A binder at this site on biotin--[biotin carboxyl-carrier protein] ligase from Chloroflexota faces mixed chemistry: acidic, basic and hydrophobic side chains lie close together across helices, strands and loops. The binder here is a 123-residue nanobody. All structures and binding effects below are computed, not measured.

Target sequence: MNQSTLKKQLAKLNPGGLRYFDSVGSTNDEALAWATEGAKDFSLVVADEQTHGRGRLDRKWFTPKGSAIAMSLILRPSAPMRPHLSRTVGLAALSISDACLTLGLSPKIKWPNDILLGGKKVAGILVETVWSGGEADSLVIGMGINASRESLPPVESLRFPATSLEDELGNSPKREEFIFLTLEALAKWRNQIDGDGFIEAWREKLAFRGEVVQIRAGDDEPISGIIDGLDSDGSLRVRDEHDKIVSVRFGDVSLRPSA

Starting nanobody: EVQLLESGGGLVQPGGSLRLSCAASGFTFDDYLMSWVRQAPGKGPEWVSGIRGYINITYYADSVKGRFTISRDNSKNTLYLQMNSLRAEDTAVYYCARHDSGFMIPYLDYEYRGQGTLVTVSS

Predicted complex (target, then binder):
């Protein structure tokens, strides 16, 4: 994978720009800087290796050479999109899910930002905002996908079971092809981000729906309950221990430990 | 646990200056977008300024642009706000805030804030 092969693969999508790196600190940091410098809508940063790959909170994203997809997409919100920026994680999640479906896989979305294959994490999403005058000027949508087995961290370092596209397919797909499938889906879903169909598609792909889970958000005590679905802003609906629906804006979902 | 402790507030005359500090602990400070939010008496919260962790990108509300400067010292886990040319309308409690960048889009949508430090601008 290189600048030339990516440019050829992505030509039909007409990206605003393309920056490829053999090695970089973080594709999100590069995309944030580029967005501040005036990058056009739908500009893409891709790296073969990240030395400081970032996840949510204090987490790191493992990106060894030749084995992962690390990309960050710059979007400039249109007027219809602006009331629905809270749905942007879902935009990426549905897009990666559609790419997986095209390859014959069966994805689920572990709220808020993980894609699962067979109950194991294959991809993570990190959305960040560039502000101007207190308003969102652009969004940086970071997507990390485990393409081959070598992209998986050591088992003892995992917080949640992980898999790769190679493990689930029996062979490694071309990374440029998966990037294309993801971005093609994203361009289509972006046009629907303001509709009820968008949130329903996201809701339908939720992992652990109907199962007992714990959700931890910040310092608060964990909420235990059953996943009921999503609110229109992408918040997780949980029926708690008191049979009340609680809407959770951020947090991490975990299954209840087995007895 | 995440802790954010603001200091440096006080009484100052119009046109004066103050420097606010926020001591952060309980998390990897370098990884987070940090911001200052203020709340004037009887009003809702107002985002003031934000700064990225690893890269030198800063953001300002139009009301403070050119007068306030946000900075951070990652080696000391400290966030700063230099406030110059202070006006009566800058009177507020100022809060240091940490954002979860992975899901947080609106600039007032933060996970944690401190207890605040009072700034009063009065003649």
């Amino acid at each position: 994978m290189n600048q030339s092969t990516l440019k050829k693969q992505l030509a039909k999508l007409n990206p605003g720009g393309l920056r490829y790196f053999d090695s970089v600190g973080s594709t999100n940091d590069e995309a944030l800087a580029w967005a501040t410098e005036g990058a056009k809508d739908f500009s893409l940063v891709v790296a073969d290796e990240q030395t400081h790959g970032r996840g949510r909170l204090d987490r790191k994203w493992f990106t060894p050479k030749g084995s992962a997809i690390a990309m960050s997409l710059i979007l400039r919100p249109s007027a219809p999109m602006r009331p629905h920026l809270s749905r942007t994680v879902g935009l990426a999640a549905l897009s990666i899910s559609d790419a997986c479906l095209t390859l014959g896989l069966s994805p689920k979305i572990k709220w808020p930002n993980d894609i699962l294959l067979g109950g194991k994490k294959v991809a993570g999403i990190l959305v960040e905002t560039v502000w101007s005058g207190g308003e969102a000027d652009s969004l940086v949508i970071g997507m990390g996908i485990n393409a081959s087995r070598e992209s998986l961290p050591p088992v003892e370092s995992l917080r949640f079971p992980a898999t790769s596209l190679e493990d689930e397919l029996g062979n490694s797909p071309k990374r440029e092809e998966f990037i294309f499938l993801t971005l093609e889906a994203l361009a289509k879903w972006r046009n629907q981000i303001d509709g009820d169909g968008f949130i329903e598609a996201w809701r339908e792909k939720l992992a652990f729906r109907g199962e007992v889970v714990q959700i931890r958000a910040g310092d608060d005590e964990p909420i235990s309950g059953i996943i009921d679905g999503l609110d229109s802003d992408g918040s997780l609906r949980v029926r708690d221990e008191h049979d009340k629906i609680v809407s959770v804006r951020f947090g991490d979902v975990s299954l209840r430990p087995s007895a | 646990e995440v802790q954010l402790l603001e200091s440096g507030g006080g009484l100052v005359q119009p046109g004066g200056s103050l420097r606010l500090s926020c001591a952060a602990s309980g998390f990897t400070f370098d990884d987070y977008l940090m911001s200052w939010v203020r709340q004037a008496p009887g009003k809702g919260p107002e985002w003031v300024s934000g700064i990225r962790g690893y890269i030198n990108i800063t953001y300002y509300a139009d009301s403070v642009k050119g007068r306030f400067t946000i900075s951070r010292d990652n080696s000391k886990n400290t966030l700063y706000l230099q406030m110059n040319s202070l006006r009566a309308e800058d009177t507020a409690v100022y809060y240091c805030a940490r954002h979860d960048s992975g899901f947080m889009i609106p600039y007032l949508d933060y996970e944690y804030r401190g207890q605040g430090t009072l700034v009063t601008v009065s003649s």

Numbering is sequential along each chain, with no antibody scheme. Each candidate is built on the best design so far, called the reference.

## Candidate 1: F103->L and Y110->L

In the binder's CDR3, F103 rests against target V89 and P112, while Y110 grazes target F250. The variant is predicted to bind about as strongly as the reference, so neither substitution is kept.

L103 meets target V127 instead, and L110 has no stable partner. Binder Y54 gains packing and a hydrogen bond with target H52, and binder I57 reaches target T36, perhaps offsetting the losses.

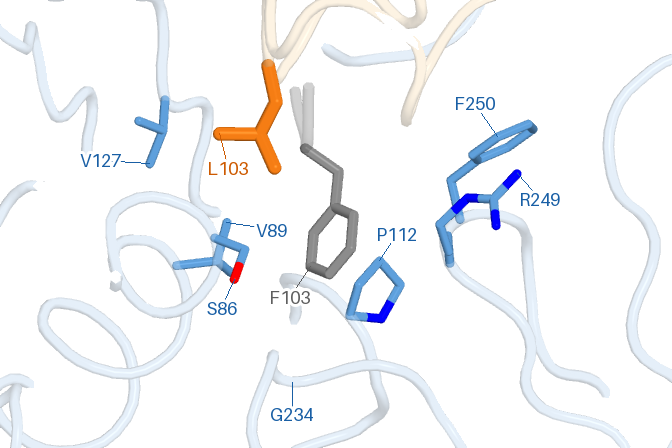
F103->L, with the old side chain gray, the new one orange, and target residues including V89, P112 and V127 blue. Here and below, any dashes link polar atoms that lie close in one sampled model; the text follows the consensus of the predictions, so the two can differ.

## Candidate 2: R52->Y and I55->N

In CDR2, R52 touches target L32, forms a salt bridge with E128 and hydrogen-bonds to the T129 backbone. Binder I55 lies against target D29 and L32. Predicted binding strength seems far lower than for the reference, which stays.

No reliable pose emerges. Losing the salt bridge and a hydrophobic side chain could both hurt, but the effects cannot be separated here.

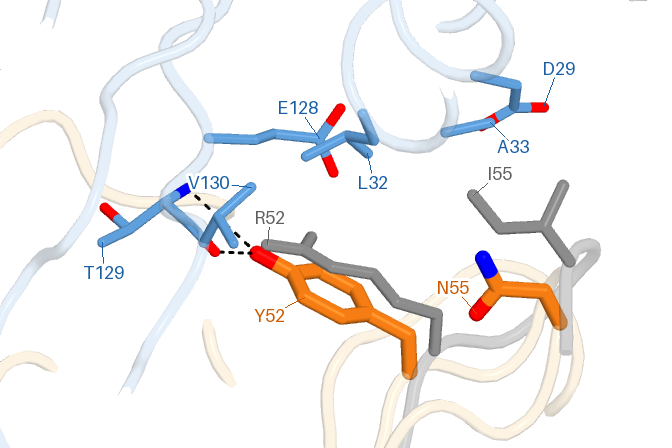
R52->Y and I55->N, with target D29, L32, E128 and T129.

## Candidate 3: S101->D

S101 in CDR3 lightly touches target L126 and E128. The substitution is predicted to render the binder less potent at binding, and is dropped.

The new geometry is uncertain, but a carboxylate would plausibly be repelled by target E128 and poorly solvated beside the leucine.

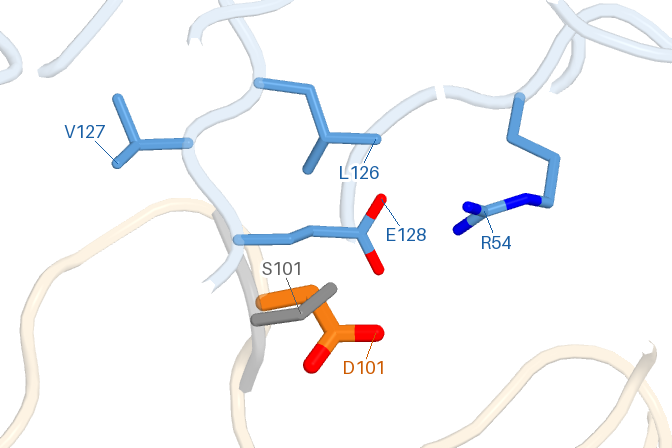
S101->D, with target R54, L126, V127 and E128.

## Candidate 4: M104->G

M104 in CDR3 only brushes target T129. In the prediction, this variant binds about as well as the reference, so methionine stays.

Glycine makes marginal contact with target V127 and T129. The side chain apparently contributes little in this background.

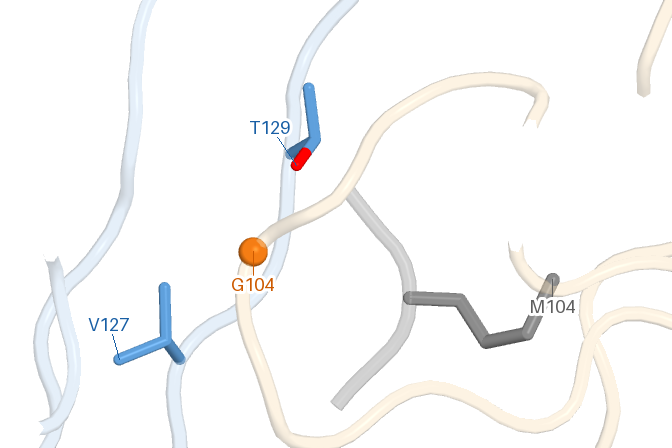
M104->G, with the old binder laid onto the new pose beside target V127 and T129.

## Candidate 5: L33->Y

L33 in CDR1 sits against target W131. Computed binding strength seems lower than for the reference, and leucine is retained.

The variant cannot be placed with confidence. A larger, more polar ring may fit poorly where binder W47 and Y59 already meet the same tryptophan.

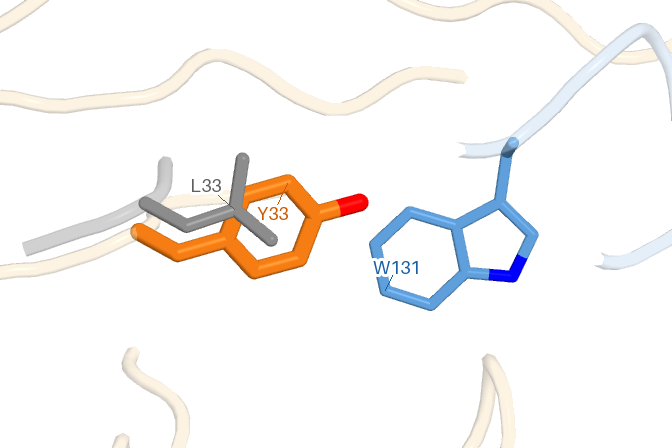
L33->Y, with target W131.

## Candidate 6: R52->S

This time the CDR2 arginine that engages target L32, E128 and T129 changes alone. The substitution renders the binder far less potent in modelled binding, and the reference stands.

There is no dependable pose, but serine is short and neutral, so it probably cannot replace either the salt bridge or the packing.

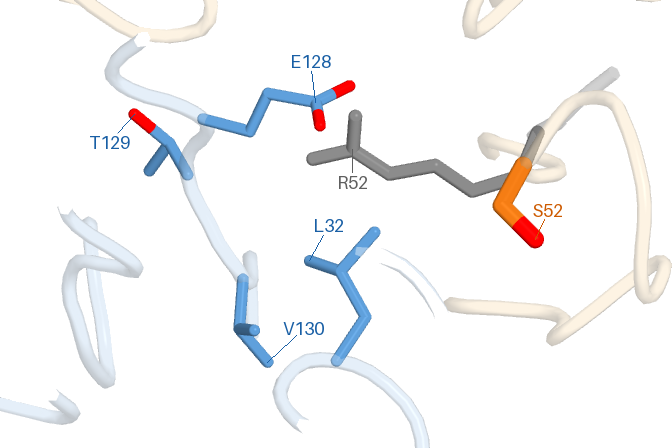
R52->S, with target L32, E128, T129 and V130.

## Candidate 7: P106->A

P106 in CDR3 skims target W131 and R249. The variant is expected to bind about as strongly as the reference and is not carried forward.

Alanine keeps a faint contact with target W131, suggesting that the proline ring is dispensable here.

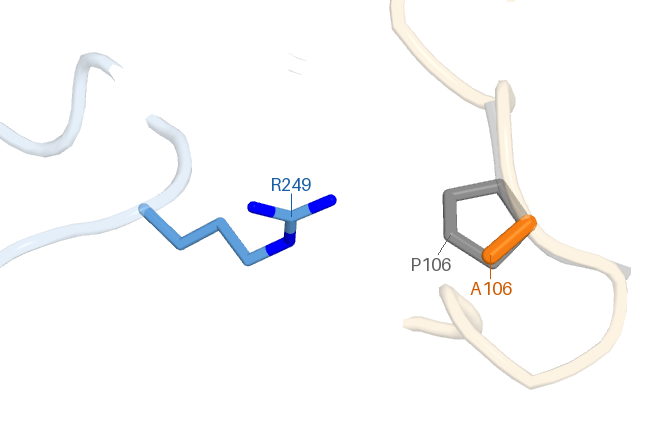
P106->A, with target R249.

## Candidate 8: I55->E and D109->Y

I55 in CDR2 contacts target D29 and L32, and D109 in CDR3 forms a salt bridge with target R249. Predicted binding falls far below that of the reference, so both substitutions are discarded.

No trustworthy pose results. Placing an acid beside target D29 and removing the partner of R249 are both plausible costs, though neither is isolated.

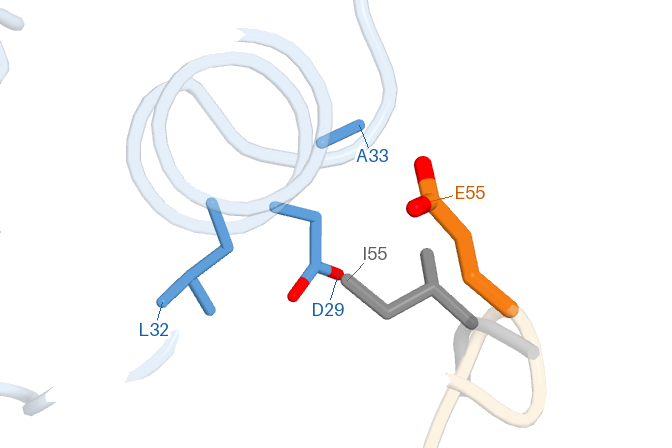
I55->E, laid onto the earlier design's pose beside target D29, L32 and A33.

## Candidate 9: Y112->H

Y112 in CDR3 lies on target G218 and D219 and hydrogen-bonds to the D219 backbone. Histidine is predicted to make the binder far less potent, so tyrosine stays.

The pose is unresolved. The shorter side chain may fail to reach this target loop.

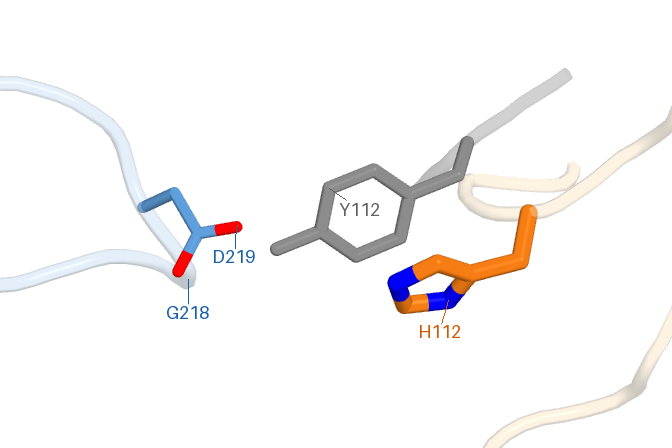
Y112->H, with target G218 and D219.

## Candidate 10: Y54->R

Binder Y54 in CDR2 leans on the target's R54, which happens to share its number. The variant is predicted to bind more strongly and becomes the reference.

The new arginine only grazes target D29 and H52. Elsewhere, binder T28 gains a hydrogen bond to target D58, and binder D31 settles against target R54. Attraction to D29 or these adjustments may help, but the arginine's own contacts do not explain the gain.

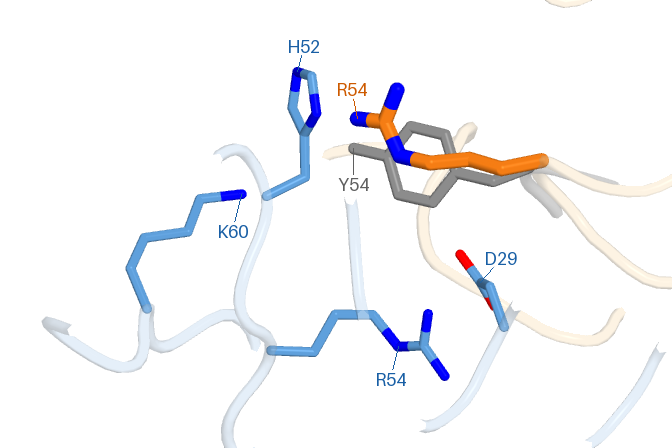
Y54->R, with target D29, H52, R54 and K60.

## Candidate 11: R52->K

Lysine keeps the positive charge at the CDR2 position that contacts target L32, E128 and T129. Modelled binding strength seems far lower than for the reference, and arginine remains.

As with tyrosine and serine, no convincing pose appears. Charge alone seems insufficient: arginine's flat guanidinium group can probably engage target E128 and the T129 backbone together in a way that lysine's amine cannot.

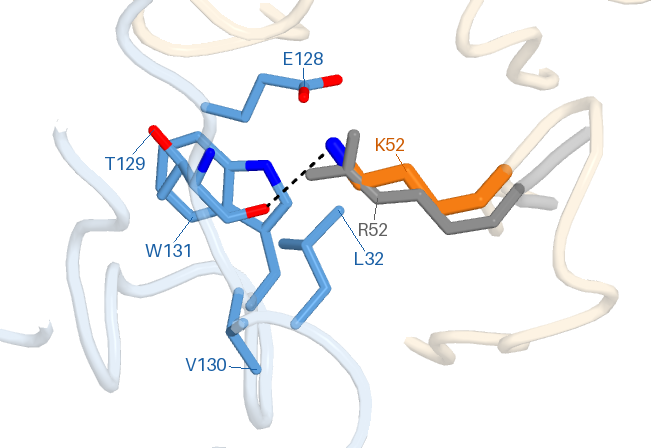
R52->K, with target L32, E128 and T129.

## Candidate 12: S101->I and Y107->P

In the current reference's CDR3, S101 touches target E128, while Y107 covers target W131 and G134 and hydrogen-bonds to the G134 backbone. Together, the substitutions render the binder far more potent in predicted binding, and both are carried forward.

I101 nestles against target R54 and L126. P107 still contacts target W131 and G134, without the hydrogen bond. Framework W47 gains contact with target W131, while binder D31 loses its salt bridge to target K60 and binder M104 leaves target V127. Better hydrophobic packing and a stiffer loop are reasonable explanations, but neither substitution can take the credit alone.

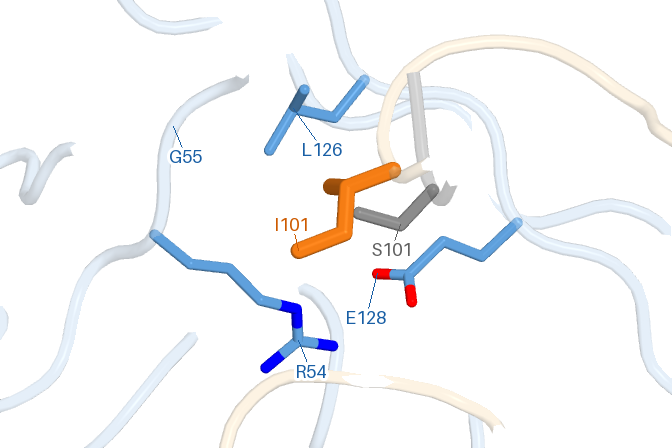
S101->I, with target R54, G55, L126 and E128.

## Candidate 13: P106->N

P106, now next to another CDR3 proline, makes only slight contact with target W131. The variant is computed to bind more strongly than the reference and replaces it.

Asparagine is just as peripheral, so direct contacts do not explain the result. Binder D31 regains its salt bridge with target K60, although binder R54 also comes near that like charge. A change in loop conformation is one possibility.

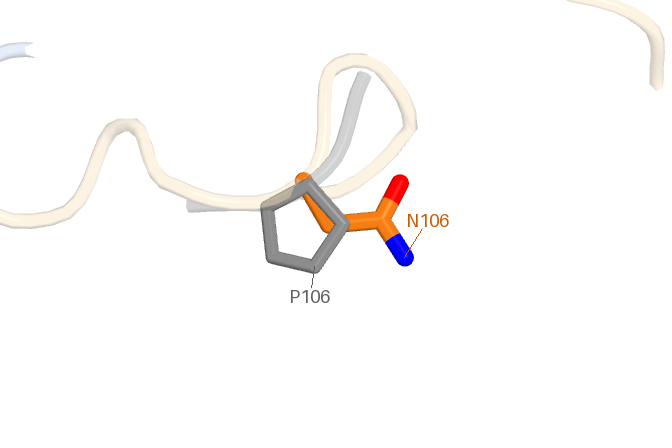
P106->N, with no target residue close enough to be drawn.

## Candidate 14: R54->G and D100->G

Binder R54 in CDR2 touches target H52 and lies near K60, and D100 in CDR3 forms a salt bridge with target R56. Predicted binding strength seems lower than for the reference, so neither glycine is kept.

G54 merely brushes target D29, and G100 has no lasting contact. Target D58 gains a hydrogen bond from binder Y32 but loses the one from T28. Lost contacts and added flexibility may outweigh any relief of repulsion, with each substitution's share unknown.

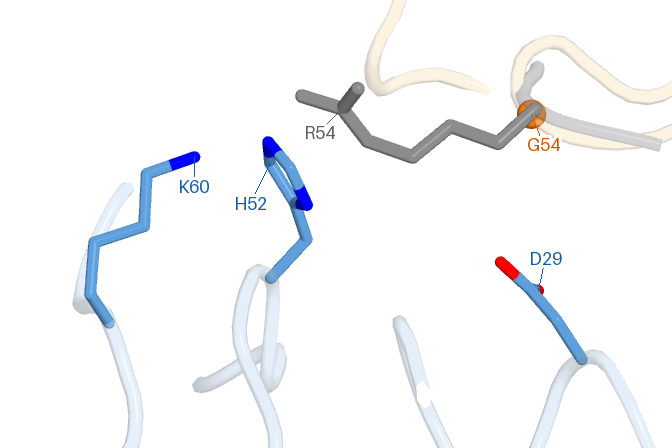
R54->G, with target D29, H52 and K60.

## The overall best and what the predictions favor

Candidate 13 ranks best. It carries Y54->R, S101->I, P106->N and Y107->P, and is predicted to bind far more strongly than the start, with a confidently modelled interface.

Final nanobody: EVQLLESGGGLVQPGGSLRLSCAASGFTFDDYLMSWVRQAPGKGPEWVSGIRGRINITYYADSVKGRFTISRDNSKNTLYLQMNSLRAEDTAVYYCARHDIGFMINPLDYEYRGQGTLVTVSS

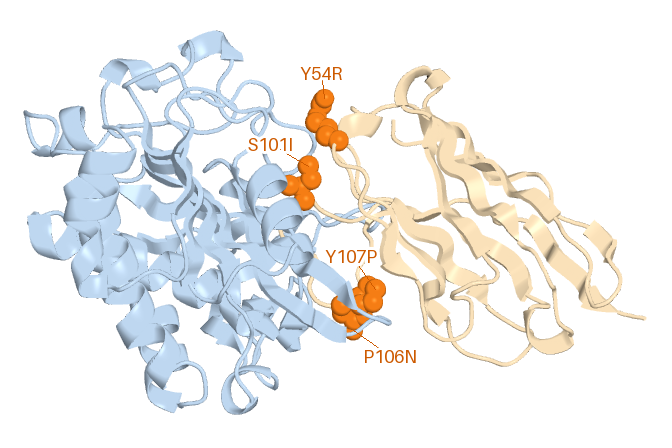
The final complex, with the target pale blue, the binder pale orange and side chains that differ from the start as orange spheres.

The predictions most clearly favor arginine at binder position 52, facing target E128 and T129, and tyrosine at 112, against the target's G218 loop. Around target W131, they favor leucine over tyrosine at 33, alongside binder W47 and Y59. CDR3 follows the target strand, with backbone hydrogen bonds from binder G102, M104 and I105 to target V127, T129 and W131.

Hydrophobic I101 and rigid P107 are favored as a pair, with further gains from arginine at 54 and asparagine at 106. Binder D100 and D109, opposite target R56 and R249, and hydrophobic I55 look worth keeping, though each is changed only in combination. Positions 103, 104 and 110 tolerate the substitutions tried in the starting background. The predictions argue against an acid at 101, a bulky ring at 33, histidine at 112, and replacing R52, even with lysine.